# Editing a minibinder against a thioredoxin domain-containing protein

The target was a thioredoxin domain-containing protein.

Target sequence: MKTDRRRMLKAGGFALALTGLGLAGHLKARDSYGAMPSLAGASQWLNSPPLDAPGLKGKVVLVDFWTWDCINCRRSLPHVNDWARRYADQGLVVVGVHTPEFDYEHDVATLRDKVARLGIGYPVAVDNDYKVWNAWGNQFWPAHYFVDRKGQVRHVHFGEGDYGGQEQVIQALLDEKG

Starting minibinder: MSDKKAKEALELLEELAENIDSMSVEEIIEALEKIREKLEEAENPEEYEQIMFNIAMHVDALEEQGWEVKNRGQLRKFIKSLIKKLKKL

Modelled complex:
């Protein structure tokens, strides 16, 4: 049986968008996944006082789950740093959530050194007890969650890559009226 | 957990975890969608809001990124984490 266009649209979108488009499934299918999960439970914060969802209302938020020895996180980081700088005055806030993969990645003194050397100026939640990771149900390093001005998660990207598409999501969310 | 729909969702999650290595990305997406729909039909769906949230995000990521086969291990860990959470509710 040959693959037809309806089957590809079904695979690329779900019931809401099965007959719509073959590519822009994230835009065509869903306004929101729901309110952003908690950022509570981080053992400390770097570059910022603790942040929470109410305090981030009105901002577009990129939540970046990472750990310092993750090569894919390292490859993504120049893009995330660039977005954090270029879109800050338009209302983008990047929040890094550092969740260790290995025991040695729990060391906060080393994390502070890595944050400085990697040029990370945005807030970092130190998630040594996996509380933020678990609240978000995250399973990947890196993972990027895109939150609109109303605190709703609108897009997710797991792993490195597609930085053009991710930036387009940031721009679209920034263009929305809060 | 006494909710019949939530028990059905749990059974589907367990079946998915057992069969995931032999499933296409499309089949995995369909299974996850069915599980989310069962939880939406539960008596108190708000109790499962975080689970449904996480399912929806992973389904859309699978659609958009076409996850590589080597990510099946990570996806199995995700499914097992959902099973664990659902059993506690």
């Amino acid at each position: 049986m040959k693959t037809d266009r309806r089957r590809m649209l079904k695979a690329g979108g779900f019931a809401l968008a099965l007959t719509g488009l073959g590519l822009a499934g994230h835009l065509k299918a869903r306004d929101s996944y729901g309110a952003m999960p908690s950022l509570a439970g981080a053992s400390q914060w770097l570059n910022s006082p603790p942040l929470d969802a109410p305090g981030l209302k009105g901002k577009v938020v990129l939540v970046d789950f990472w750990t310092w020895d993750c090569i894919n996180c390292r490859r993504s980081l120049p893009h995330v740093n660039d977005w954090a700088r270029r879109y800050a005055d338009q209302g983008l806030v990047v929040v890094g959530v550092h969740t260790p993969e290995f025991d040695y990645e729990h060391d906060v003194a080393t994390l502070r050194d890595k944050v400085a050397r990697l040029g990370i100026g945005y807030p970092v939640a130190v998630d040594n007890d996996y509380k933020v990771w678990n609240a978000w149900g995250n399973q990947f390093w890196p993972a990027h969650y895109f939150v609109d001005r109303k605190g709703q998660v609108r897009h997710v990207h797991f792993g490195e890559g597609d930085y053009g598409g991710q930036e387009q999501v940031i721009q679209a969310l920034l263009d929305e009226k809060g | 957990m006494s909710d019949k729909k939530a028990k059905e969702a749990l059974e589907l999650l367990e079946e998915l975890a057992e069969n995931i290595d032999s499933m296409s990305v499309e089949e995995i997406i369909e299974a996850l969608e069915k599980i989310r729909e069962k939880l939406e039909e539960a008596e108190n769906p708000e109790e499962y809001e975080q689970i449904m949230f996480n399912i929806a995000m992973h389904v859309d990521a699978l659609e958009e990124q076409g996850w590589e086969v080597k990510n099946r291990g990570q996806l199995r860990k995700f499914i097992k984490s959902l099973i664990k959470k659902l059993k506690k509710l």

All structures and effects on binding described here were predicted by a model, not measured in a laboratory.

## 1. F53M/A56M

The first candidate put two methionines into the binder's third helix, where Phe53 lay against the target's Tyr33, Pro37 and Val153, and Ala56 touched the same tyrosine. The pair was computed to be strongly favorable and became the current lead.

The binder shifted, but each methionine kept its predecessor's partners. Flexible nonpolar side chains may fit this patch better than a rigid ring and a methyl group, though neither edit could be credited alone.

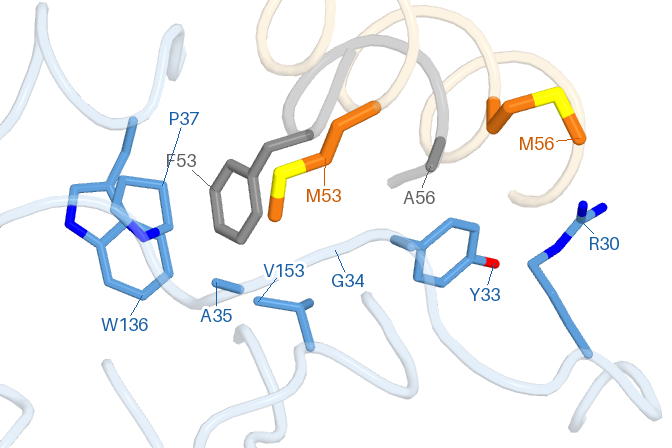
F53M/A56M, with old side chains in gray, new ones in orange, and target residues including Tyr33, Pro37 and Val153 in blue. The close-ups each come from a single predicted structure, whose polar contacts are dashed; the discussion ignores those that don't recur across predictions.

## 2. W67M

Trp67, in the binder loop after helix 3, rested against the target's Phe140 and Phe158. Replacing it with methionine was computed to be about neutral, so the current lead stood.

The pose moved, and Met67 made no consistent contact with the target. The tryptophan's contacts apparently added little, or the shift compensated for their loss.

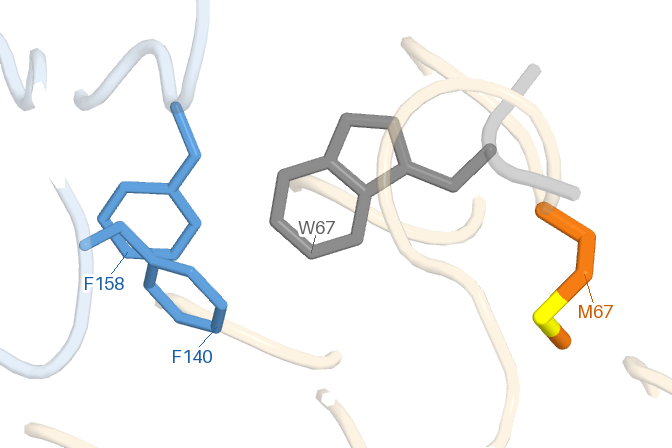
W67M beside the target's Phe140 and Phe158.

## 3. F78L

In binder helix 4, F78L replaced a ring that leaned on the target's Gln139. The prediction was essentially unchanged, and the edit was not kept.

Leu78 reached the same glutamine, while the binder's Gln65 gained contact with target Phe158. An aromatic ring seemed unnecessary at position 78.

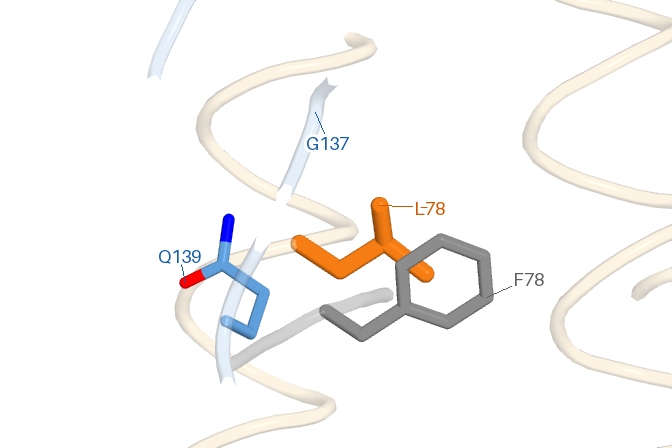
F78L with the target's Gly137 and Gln139.

## 4. A61L

This candidate enlarged Ala61, a helix 3 residue whose methyl group met the target's Phe158. The edit was computed to be strongly unfavorable and was dropped.

Leu61 still touched that ring, but the binder moved. Its Asn54 gained contact with target Gly137, while its Gln65 lost both a contact with target His157 and a hydrogen bond to the Phe158 backbone. Leucine was probably too bulky to let the helix sit as before.

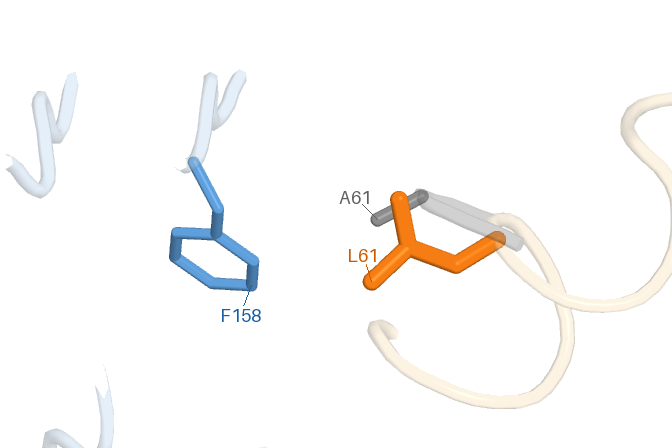
A61L next to the target's Phe158.

## 5. D60L/E64N

Two acidic residues in helix 3 were replaced together. Asp60 had formed a salt bridge with target Arg30, hydrogen-bonded to target Tyr33, and lain against that ring and target Lys28. Glu64 had formed a salt bridge with the same lysine. The computed effect was strongly unfavorable, and both acids stayed.

The model could not place this candidate reliably, so no new contacts could be read. Losing charge pairing with the target's basic residues was a plausible cause, but the two edits were not separated.

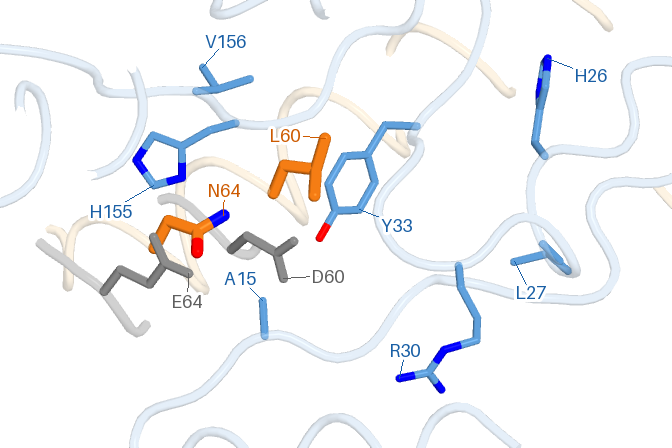
D60L/E64N among target residues including Arg30, Tyr33 and His155.

## 6. E30N/Q65R

The binder's Glu30, in helix 2, had no lasting target contact, whereas Gln65 in helix 3 touched target His157 and hydrogen-bonded to the backbone of target Phe158. Editing both was computed to be unfavorable, leaving the current lead in place.

Asn30 also had no steady partner, and Arg65 hydrogen-bonded to His157 in place of the Phe158 backbone. That exchange seemed the likelier cause, although an effect of E30N could not be excluded.

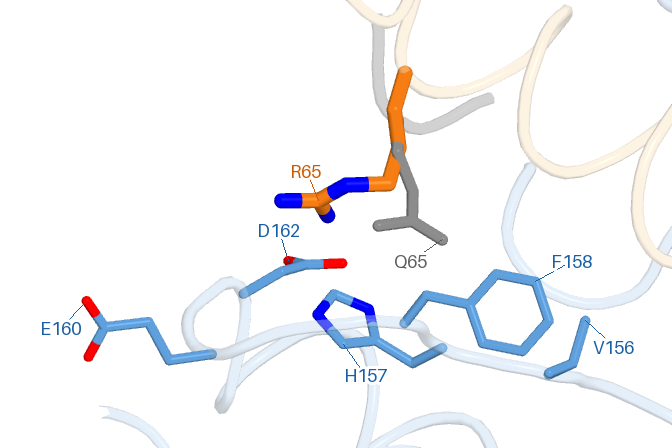
Q65R with target residues including His157, Phe158 and Glu160.

## 7. K70Y

Lys70 sat in the binder loop between helices 3 and 4 without engaging the target steadily. Tyrosine there was computed to be favorable, and this candidate became the current lead.

Tyr70 settled against the target's Phe140 and Phe158. The binder's Val69 also gained contact with Phe140, and its His58 picked up a hydrogen bond to the backbone of target Gly137 and a contact with target Gln139. The new ring probably covered nonpolar surface that suited a charged lysine poorly, and may have helped seat its neighbors.

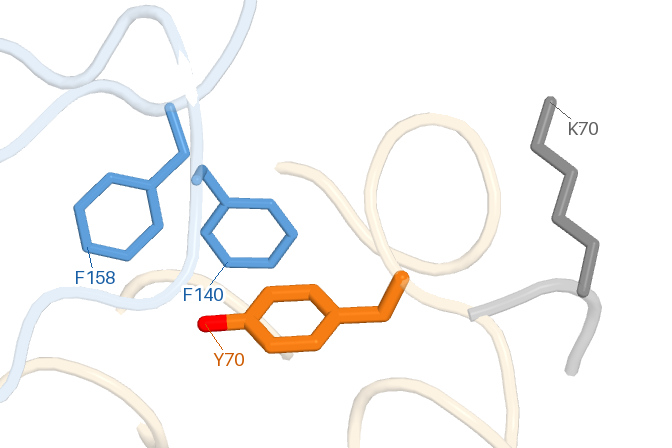
K70Y near the target's Phe140 and Phe158, with the old binder overlaid on the new pose.

## 8. Q65Y

The binder's Gln65, still hydrogen-bonded to the backbone of target Phe158, was changed to tyrosine. This was computed to be strongly unfavorable, and glutamine was retained.

Tyr65 bonded to target His157 instead, and the binder's Val69 lost contact with Phe158. Like arginine, tyrosine seemed to lack the geometry for the backbone bond.

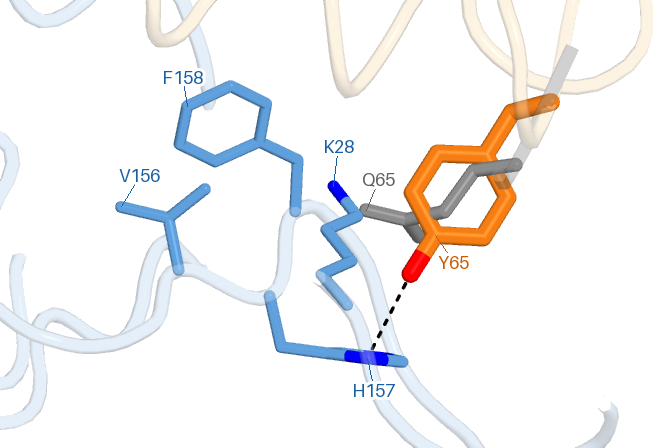
Q65Y with the target's Lys28, Val156, His157 and Phe158.

## 9. Q50E

Gln50, in binder helix 3, hydrogen-bonded to the backbone of target Ala135. Its conversion to glutamate was computed to be favorable and was carried into the current lead.

Glu50 lay against Ala135 without the hydrogen bond. The edit preserved shape while adding negative charge, so electrostatics may have contributed, but the contacts did not explain the gain.

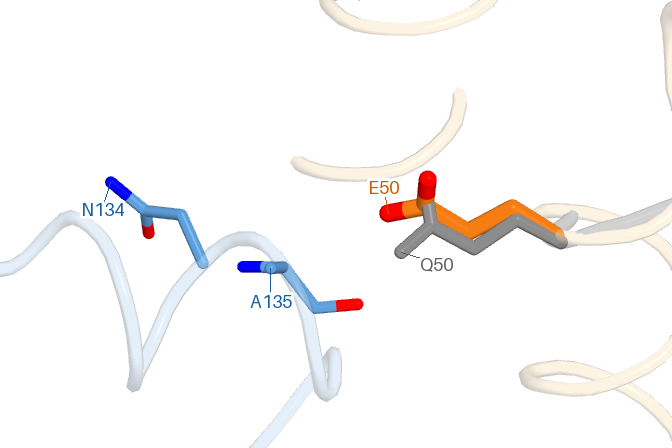
Q50E near the target's Asn134 and Ala135, with the old binder overlaid on the new pose.

## 10. Q65Y/V69L

This candidate combined tyrosine at Gln65, the partner of the target's Phe158 backbone, with leucine at Val69, a loop residue touching target Phe140 and Phe158. Together they were computed to be unfavorable, and neither was kept.

In the shifted pose, Tyr65 only grazed target His157, while Leu69 kept both phenylalanines. The binder's Asn54 gained a hydrogen bond to the backbone of target Trp136, but its Tyr70 lost Phe158. That loss or the missing Gln65 bond could have been responsible.

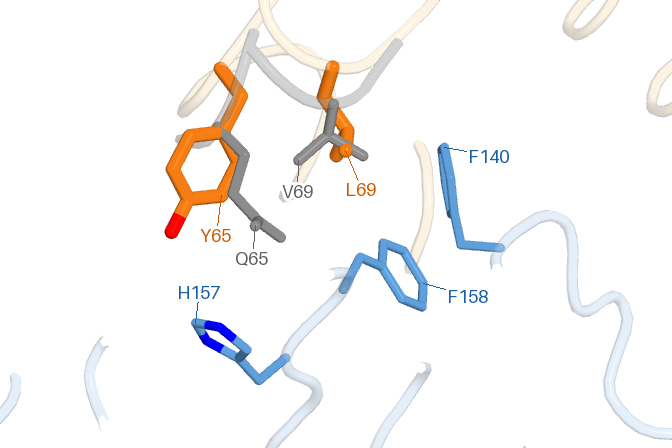
Q65Y/V69L beside the target's Phe140, His157 and Phe158.

## 11. L32M

Leu32, in binder helix 2, had no regular partner on the target. Methionine there made no appreciable computed difference, and the current lead was unchanged.

Although the pose moved, Met32 also stayed out of the interface, which probably explained why this conservative edit was tolerated.

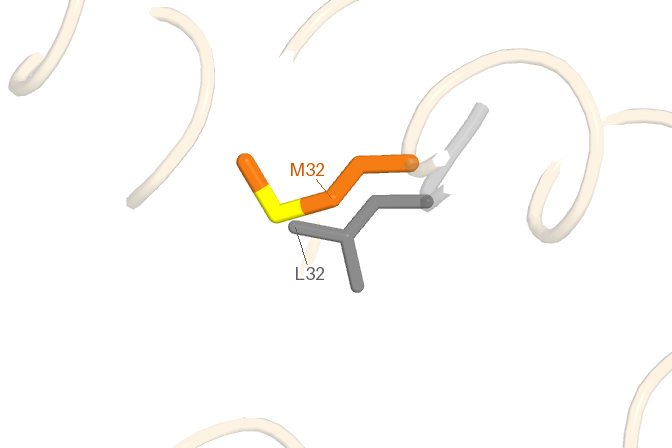
L32M, with no target residue near enough to draw.

## 12. H58M/Q65N

Both edits replaced helix 3 residues that hydrogen-bonded to the target's backbone, His58 at Gly137 and Gln65 at Phe158. His58 also touched target Gln139 and Phe158. The computed result was strongly unfavorable, so the candidate was set aside.

Met58 lay against target Phe140 and Phe158, and the shorter Asn65 found no stable partner. The binder shifted, its Val69 lost both phenylalanines, and its Glu64 came close to the like-charged target Asp162. The lost backbone bonds, lost loop contacts and repulsion may all have contributed, with neither edit's share isolated.

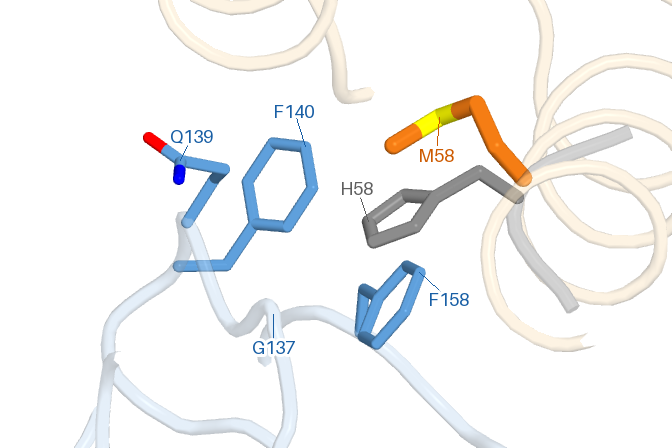
H58M with the target's Gly137, Gln139, Phe140 and Phe158.

## 13. Q65Y

Q65Y was tried alone again, now with Glu50 present, replacing the glutamine bonded to the backbone of target Phe158. Once more it was computed to be strongly unfavorable and was discarded.

Tyr65 hydrogen-bonded to target His157, the pose shifted, and the binder's Val69 and Tyr70 both left Phe158. Binder Asn54 gained a bond to the target's Trp136 backbone, and binder Glu64 a salt bridge with target Lys28. These apparently could not offset the disruption around Phe158.

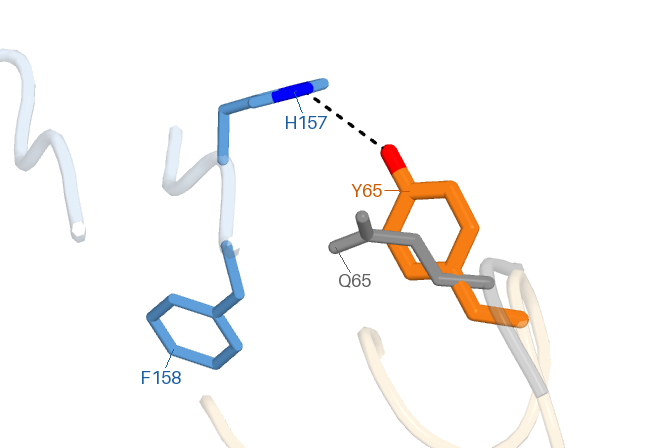
Q65Y next to the target's His157 and Phe158.

## 14. V69L

Here the only edit lengthened the binder's Val69, which nestled against target Phe140 and Phe158. Leucine was computed to be unfavorable, so valine stayed.

Leu69 touched both rings, but the binder moved and its Tyr70 lost Phe158, suggesting that leucine crowded its neighbor. The effects at 65 and 69 did not simply add, since Q65Y/V69L had fared less badly than Q65Y alone.

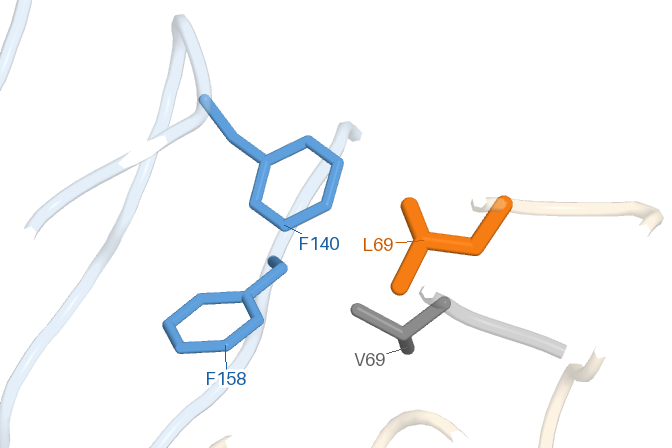
V69L with the target's Phe140 and Phe158.

## 15. M52I

Met52 belonged to binder helix 3 but made no sustained target contact. Isoleucine was computed to be roughly neutral and was not adopted.

Ile52 likewise found no partner, so the target probably sensed little of the change in shape.

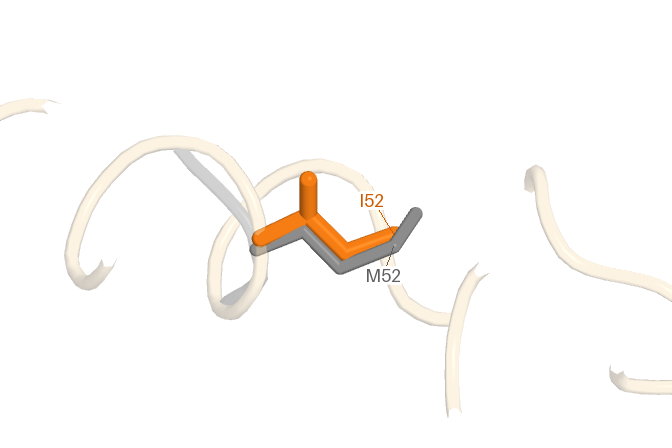
M52I, with no target residue close enough to show.

## 16. V59A

V59A trimmed another helix 3 residue that lacked a persistent target contact. The computed outcome was level with the current lead, which was retained.

The pose shifted, but Ala59 remained outside the interface, and the lost bulk appeared dispensable.

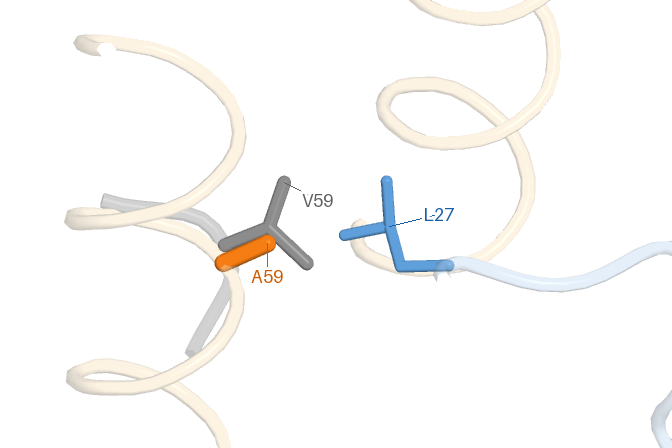
V59A with the target's Leu27.

## The final design and what the target wants

Candidate 9, carrying Q50E/F53M/A56M/K70Y, was the best overall. It was computed to be far more favorable than the start, and its interface was predicted with confidence.

Final sequence: MSDKKAKEALELLEELAENIDSMSVEEIIEALEKIREKLEEAENPEEYEEIMMNIMMHVDALEEQGWEVYNRGQLRKFIKSLIKKLKKL

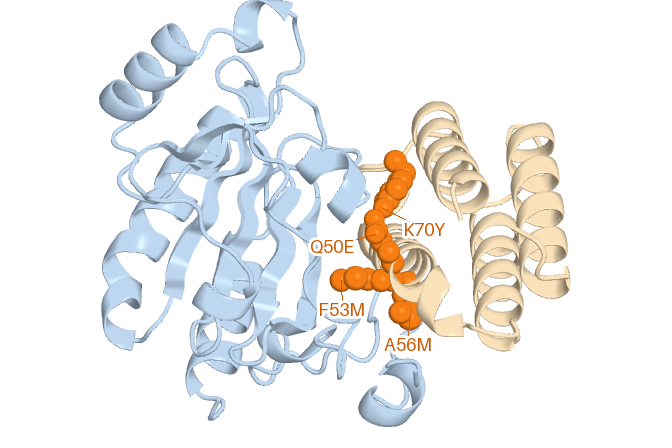
The final complex, with the target in pale blue, the binder in pale orange, and side chains that differ from the start as orange spheres.

The predictions favored a binder that covered two nonpolar patches. On one, the binder's Met53, Met56 and Met57 gathered around target Tyr33, with Met53 extending to target Gly34, Pro37 and Val153, and Met57 to target Tyr145 and Val156. The other, the target's Phe140 and Phe158, favored an aromatic tyrosine at binder position 70, with a small alanine at 61 and a compact valine at 69.

Polar anchors accompanied these patches. The favored designs kept binder Asp60 paired with target Arg30 and Tyr33, and binder His58 and Gln65 bonded to the target's backbone. The evidence was firmest for Gln65, since positions 58 and 60 were edited only alongside others. Glutamate was preferred to glutamine at binder position 50 for unclear reasons, while positions 32, 52, 59, 67 and 78 tolerated the edits tried.

The predictions argued against leucine at 61 or 69, replacing Gln65, and removing the acids at 60 and 64 together. New contacts elsewhere did not rescue candidates that lost the hydrogen bond to the target's Phe158 backbone.